The target is the PTS EIIB type-3 domain-containing protein from Levilactobacillus koreensis.

Target sequence: MTRDKLRRLHQRAHPMNFTDWLPADGKDVLTGKHILIVAWQQTQTLNQALRSFGASPTIVNNHEKSIPWITQQATGQQTDLTFLMSEGLSHAVLVTLTKEQINSRPDIRLVYHQSPADIVNQAYQYFKDLERQQIT

Starting binder sequence: SDEPVISMEEMHRIAERAFRRAGVDVEEALRYIEAFQRGVKRDTGRRALTAEEVETVRIIIDYVIRQHQ

The predicted pose of the binder on its target:
Amino acid sequence: MTRDKLRRLHQRAHPMNFTDWLPADGKDVLTGKHILIVAWQQTQTLNQALRSFGASPTIVNNHEKSIPWITQQATGQQTDLTFLMSEGLSHAVLVTLTKEQINSRPDIRLVYHQSPADIVNQAYQYFKDLERQQIT
Amino acid sequence: SDEPVISMEEMHRIAERAFRRAGVDVEEALRYIEAFQRGVKRDTGRRALTAEEVETVRIIIDYVIRQHQ
């Protein structure tokens, strides 16, 4: 049984505890944040972890939504941060979104081979950094 | 517009040189380019890139370099 298979079985049998993934202020930083995740496959652990910290994740399979819809959600005022999960993502989505957004927007991020914990930490750091920029 | 203008191998060498010049971890940074090229090959069957895809690779290169600042 591979590590990935064992991890999936564990998730089905037992609730995950995410408390150790972020510093003590993790929930304070992530509460109320709308996070779009554009992925090829379902990321249940990532969804559960972000919700446990009070965030509002939206996970979109790139084959279930149109490119104009994804673009509007990623650049719209309703989304605070977008992760593009680059492995397995349609190349047309990448062409469109990189062309439009990732060079000019720190709120649209391309990720490669990052674990759910790494992504949650990246979200935390992004919003923590925004807090620091807003403090004069 | 859809005519291929460069091979994937040549684009990979261009990206490698750009990452090396920038002083980033070249092998890790190239993973981003390789993932995009795998997507093009999977979705189209091509082993060469159109001008639009080359522009996309250049944007990804700039993005990855920025991440290492």

All structures and changes in binding described here are computed predictions, not laboratory measurements.

## Variant 1: F36→Y

The binder's F36, on helix 2, rests against the target's L94 and V95. What happens when its ring gains a hydroxyl?

Prediction: Binding weakens, and the starting sequence remains the working design. No reliable bound structure emerges, but a polar hydroxyl may be awkward to bury against this greasy patch.

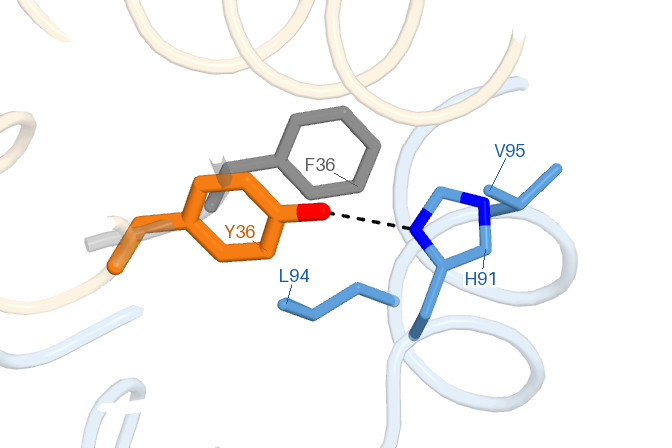
F36→Y near target H91, L94 and V95, with the old side chain gray, the new one orange and target residues blue. These views use one predicted model apiece and draw its polar contacts as dashes; the text follows the consensus of the predictions, so the two can differ.

## Variant 2: G39→E + R66→T

Binder G39 grazes target H91, while binder R66 hydrogen-bonds to the target's N103 and I102 backbone. How do glutamate and threonine fare here?

Prediction: This variant binds far worse, and its placement is uncertain. Threonine probably lacks arginine's reach, and glutamate may crowd the space around glycine.

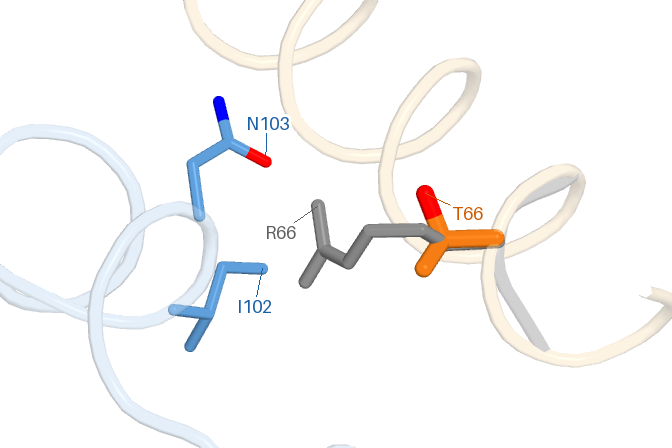
R66→T beside target I102 and N103, with the variant overlaid on the earlier pose.

## Variant 3: R31→F

Binder R31 lies against target Y112. What does an aromatic ring do in its place?

Prediction: Binding is essentially unchanged, so R31 stays. Phenylalanine also meets target Y112, suggesting that this contact needs surface more than charge.

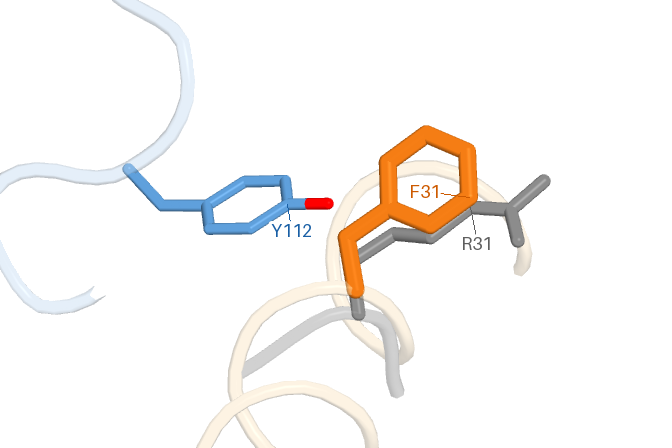
R31→F next to target Y112.

## Variant 4: F36→Y + D62→E

Binder F36 touches target L94 and V95, and binder D62 only brushes target N103. What if the tyrosine comes with a longer acid?

Prediction: The pair binds about as well as the working design and is not kept. The binder shifts, with Y36 on target L94 and E62 making no lasting contact. Binder R38 and R42 lose hydrogen bonds, perhaps offset by E28 reaching target Y112 and R42 reaching target W40.

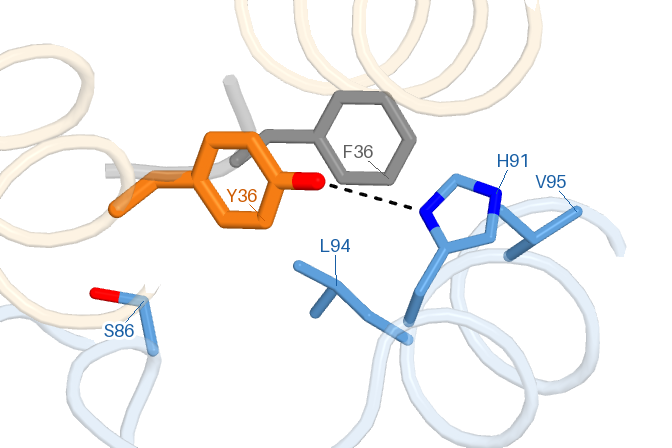
F36→Y among target S86, H91, L94 and V95.

## Variant 5: A35→V + I59→L

Binder A35 meets target Y112, and binder I59 sits against target T98, I102 and N103. Does reshaping these nonpolar side chains matter?

Prediction: Binding hardly changes, and neither is adopted. Valine adds target S86, while leucine touches target T98 and K99 and hydrogen-bonds through its backbone to N103. Binder R38 loses its polar contacts, which may cancel any gain.

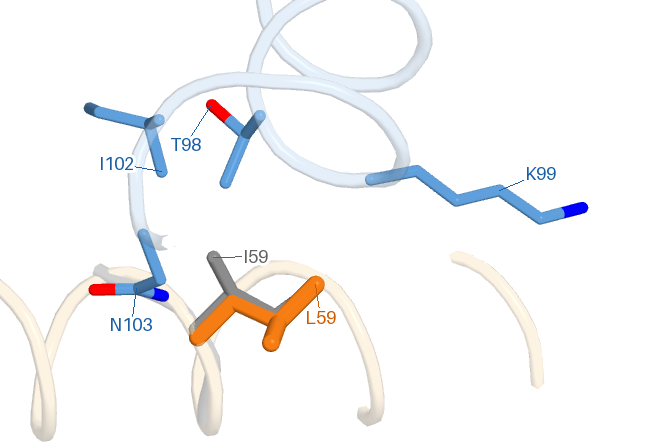
I59→L with target T98, K99, I102 and N103.

## Variant 6: R38→L + V40→L

Binder R38 forms a salt bridge with target E87 and a hydrogen bond with Y112. Binder V40 touches target H91. What if both become leucine?

Prediction: Binding holds steady, and the working design stands. The binder's L38 has no stable partner, L40 still meets target H91, and binder E53 replaces D43 in hydrogen-bonding to that histidine's side chain. The R38 salt bridge appears dispensable here.

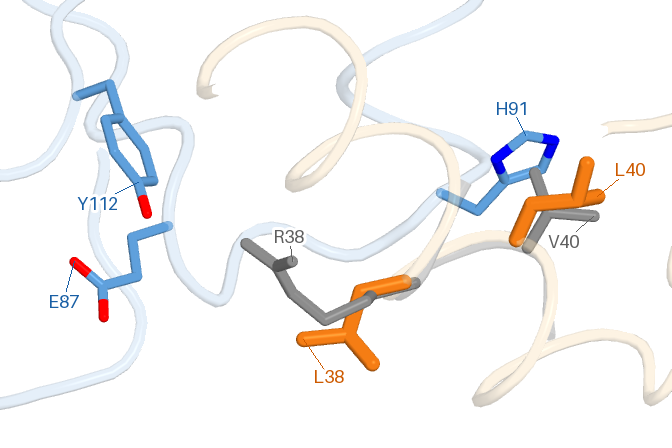
R38→L + V40→L near target E87, H91 and Y112.

## Variant 7: I59→M + Y63→N

On binder helix 3, I59 contacts target T98, I102 and N103. Binder Y63 covers target I102 and L110 and hydrogen-bonds to the L110 backbone. How do methionine and asparagine compare?

Prediction: They weaken binding and leave the pose unresolved. A small, polar asparagine may cover this hydrophobic surface poorly, though methionine could contribute.

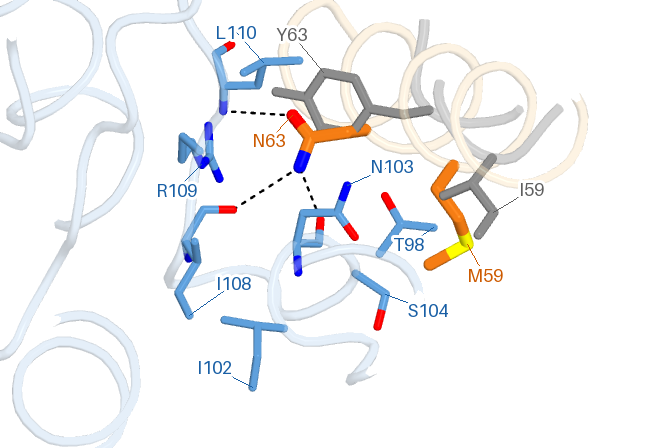
I59→M + Y63→N with target residues including T98, I102, N103 and L110.

## Variant 8: D43→L + I59→H

Binder D43 hydrogen-bonds to the backbone and side chain of target H91, while binder I59 lies on target T98, I102 and N103. What follows from changing the polarity at both sites?

Prediction: Binding is much weaker, with no dependable pose. Leucine cannot make aspartate's hydrogen bonds, and histidine may fit isoleucine's site badly.

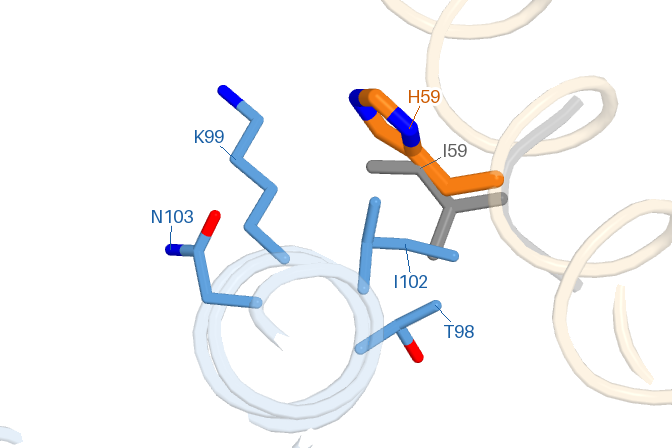
I59→H beside target T98, K99, I102 and N103.

## Variant 9: R42→H + Y63→H

Binder R42 and Y63 hydrogen-bond to the target backbone at L89 and L110, respectively. What does histidine do at each?

Prediction: The variant binds worse. Its geometry is uncertain, but histidine is shorter than either original and may not reach those backbone groups.

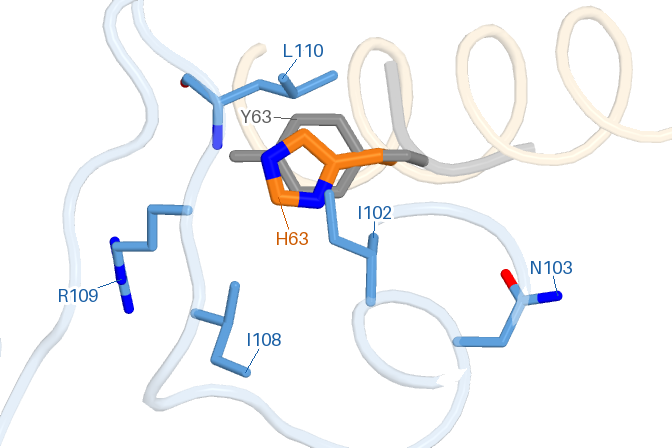
Y63→H near target I102, N103 and L110.

## Variant 10: Y32→W + Y63→L

Binder Y32 rests on target L110 and Y112, and binder Y63 on target I102 and L110. What if both tyrosines become more hydrophobic residues?

Prediction: Together they weaken binding, and the binder cannot be placed reliably. Tryptophan's bulk or leucine's shape could be responsible.

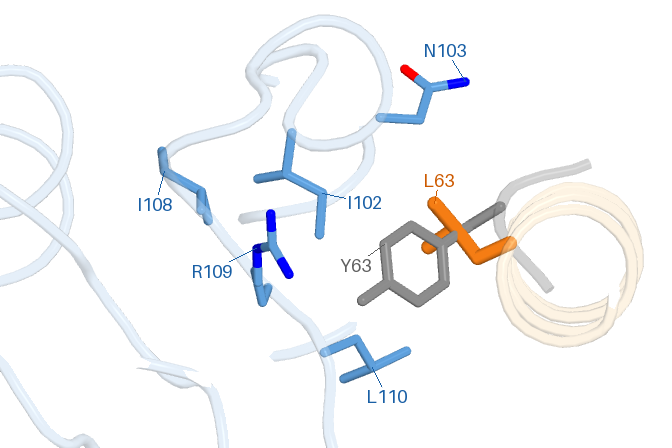
Y63→L facing target I102, N103 and L110.

## Variant 11: R42→H + E52→L

Binder R42 bonds to the target's L89 backbone. Binder E52 touches target V95 and forms a salt bridge with K99. How does replacing both charges play out?

Prediction: Binding weakens sharply. Losing both polar links is a plausible cause, though there is no trustworthy pose to confirm it.

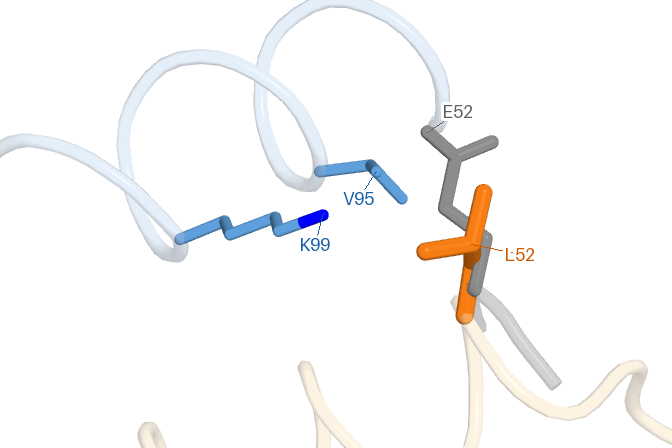
E52→L beside target V95 and K99.

## Variant 12: Y63→I

Binder Y63 lies across target I102 and L110, hydrogen-bonding to the latter's backbone. What does isoleucine do there on its own?

Prediction: It greatly strengthens binding, and this becomes the working design. I63 gives up the hydrogen bond but contacts target I102, N103 and L110. Binder T56 gains target L94 and a hydrogen bond to T98, binder A35 reaches target S86, and binder R66 loses target N103.

A compact hydrophobic side chain may let the helices seat more snugly. Smaller size is no guarantee: variants with asparagine, histidine or leucine here are predicted to bind worse, although each carries a second substitution.

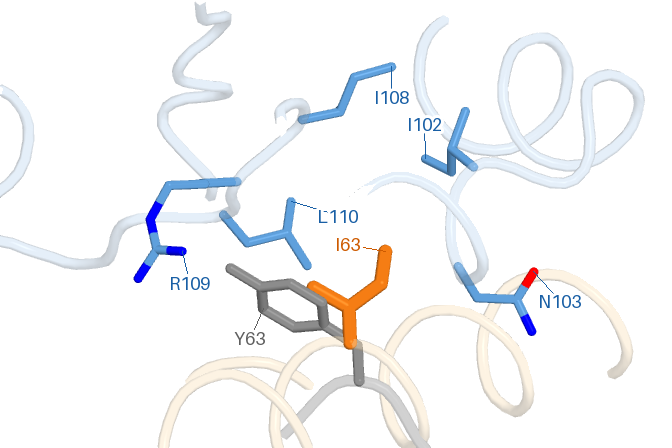
Y63→I against target I102, N103 and L110.

## Variant 13: R42→K

Binder R42 hydrogen-bonds to the target's L89 backbone. What happens with lysine, which has the same charge?

Prediction: The variant binds far worse. K42 has no persistent target contact, and a new bond from binder Y32 to target Q114 does not compensate. Arginine's reach and broad hydrogen-bonding tip probably matter more than charge alone.

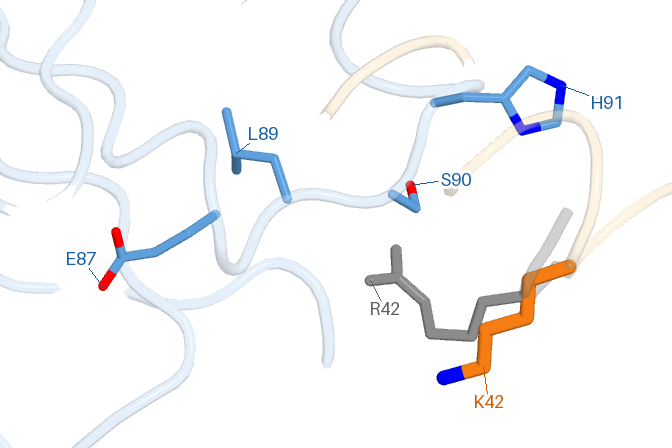
R42→K near target E87, L89, S90 and H91.

## Variant 14: F36→Y + D43→R

Binder F36 now touches target H91, L94 and V95, and binder D43 hydrogen-bonds to target H91. How does the interface respond to tyrosine and a reversed charge?

Prediction: Binding is weaker. The binder moves, and both new residues only skim the target loop around E87. Binder E28 gains target Y112, apparently too little to replace the lost hold around target H91.

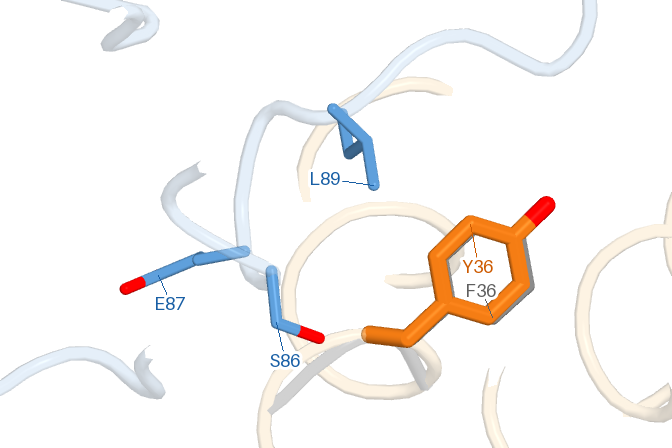
F36→Y near target S86, E87 and L89, with the old binder overlaid on the new pose.

## Variant 15: D43→E

Binder D43 bonds to both the backbone and the ring of target H91. Does one extra carbon make a difference?

Prediction: It weakens binding severely. E43 keeps those bonds and adds target S90, but binder R42 loses the target's L89 backbone. R42→K loses the same link, suggesting that this pose depends on it.

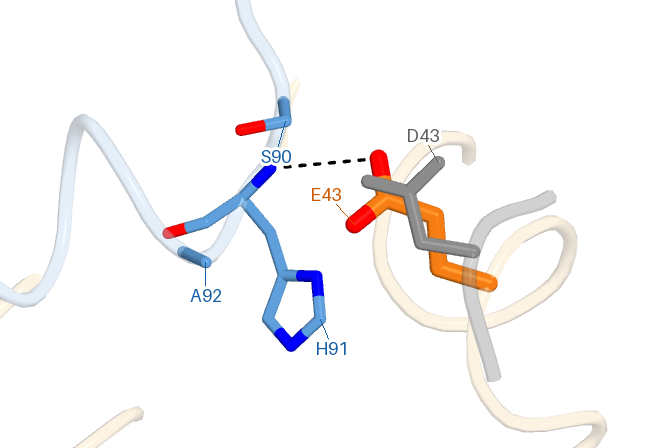
D43→E with target S90, H91 and A92.

## Variant 16: D43→R + I60→M

Binder D43 holds target H91, and binder I60 touches target L110. What comes of pairing arginine with methionine?

Prediction: The pair binds better, and both enter the working design. The pose shifts, with M60 spanning target L89 and L110 while R43 only brushes target E87 and G88. Binder E28 gains target Y112, binder E52 gains target H91, and binder F36 leaves target H91 and L94.

Flexible methionine may suit the new pose by bridging the leucines. Neither substitution is tested alone, however, so the credit stays with the pair.

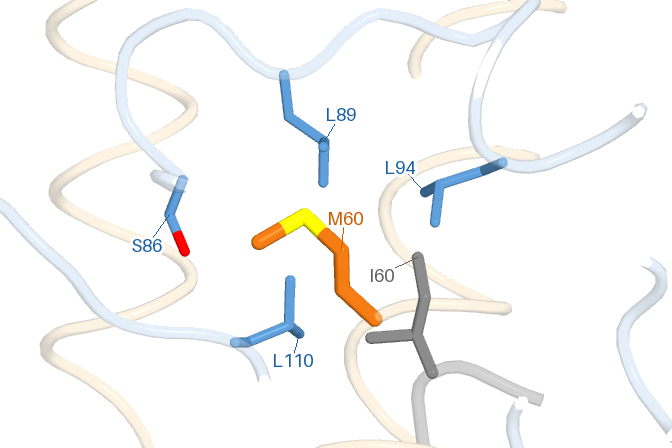
I60→M among target S86, L89, L94 and L110.

## Variant 17: F36→S + D62→V

Binder F36 now only grazes target S86, E87 and L89, as binder D62 does target N103. What do serine and valine change?

Prediction: Binding is far worse, with no clear pose. Such light contacts do not explain the drop, though F36 might support the binder's own fold.

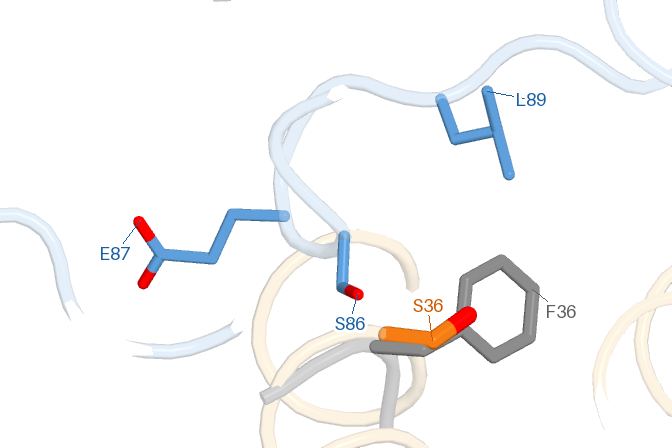
F36→S near target S86, E87 and L89.

## Variant 18: R31→A + Q67→E

Binder R31 leans on target Y112. Binder Q67 contacts target R109 and L110 and hydrogen-bonds to the L110 backbone. How do alanine and glutamate perform?

Prediction: They weaken binding greatly, leaving the placement in doubt. Alanine offers little packing surface, and glutamate cannot donate a hydrogen bond as glutamine can, so either may be the cause.

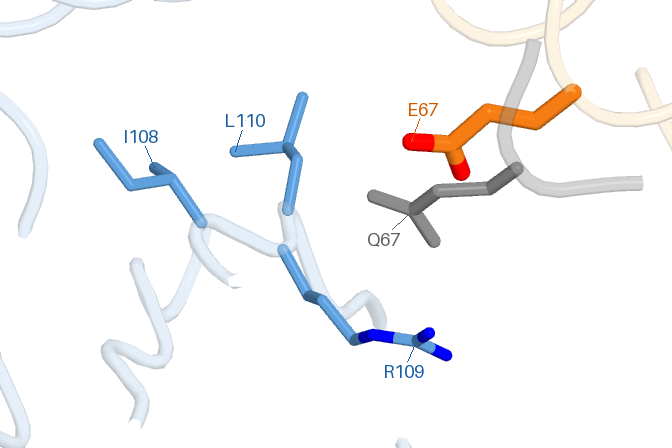
Q67→E alongside target I108, R109 and L110.

## Variant 19: E27→R + D62→P

Binder E27 has no consistent target partner, and binder D62 lightly touches target N103. What is the effect of replacing these peripheral acids?

Prediction: Binding strengthens, and both substitutions are kept. Neither new residue holds the target, though binder T56 gains target L89. The contacts give no clear explanation. Proline may bend helix 3, or the change in charge may help.

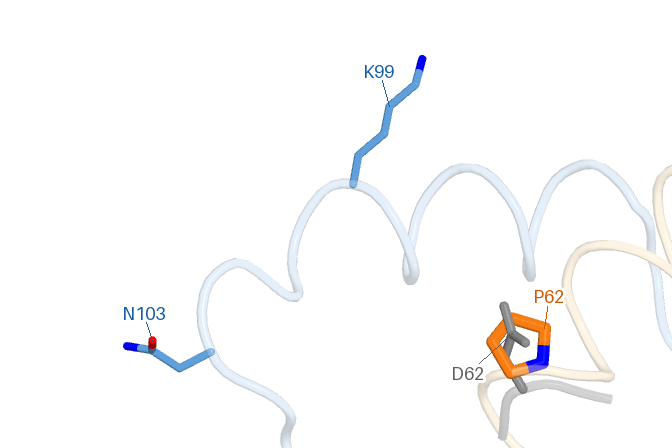
D62→P near target K99 and N103.

## What this target wants

The best design carries E27→R + D43→R + I60→M + D62→P + Y63→I. It is predicted to bind far better than the start, with a confidently modelled interface.

Final binder sequence: SDEPVISMEEMHRIAERAFRRAGVDVREALRYIEAFQRGVKRRTGRRALTAEEVETVRIMIPIVIRQHQ

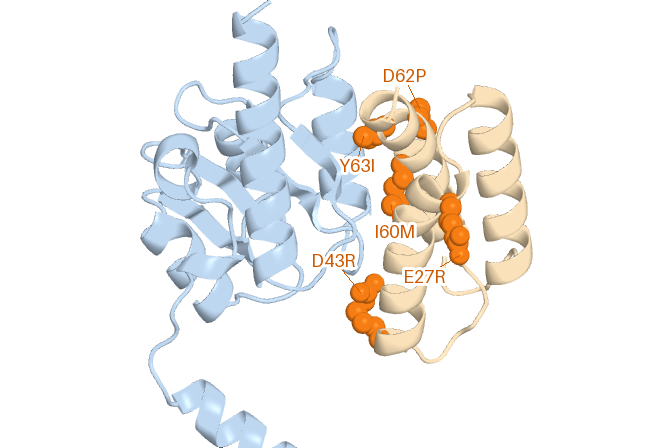
The final complex, with the target pale blue, the binder pale orange and side chains that differ from the start as orange spheres.

The predictions favor a hydrophobic face on binder helix 3, with I59 on target L94, M60 across target L89 and L110, and I63 on target L110. Isoleucine in place of tyrosine at 63 is the clearest single gain. Alongside these, binder T56 meets target L89, binder E52 and E55 meet target H91, and binder Q67 hydrogen-bonds to the target's L110 backbone.

On helix 2, the favored design surrounds target Y112 with binder E28, R31, Y32 and A35, and sets the ring of binder F36 on target L89. Long arginines engage the target's loops: binder R42 forms a salt bridge with target E87, while binder R43 bonds to that residue's backbone and rests on target W40.

In the earlier pose, the predictions argue against lysine at binder position 42, glutamate at 43 and a lone change to tyrosine at 36, conservative as these look. Less certainly, because the evidence comes from pairs, they disfavor serine at 36, polar residues at 59 and 63, and an acid at 67.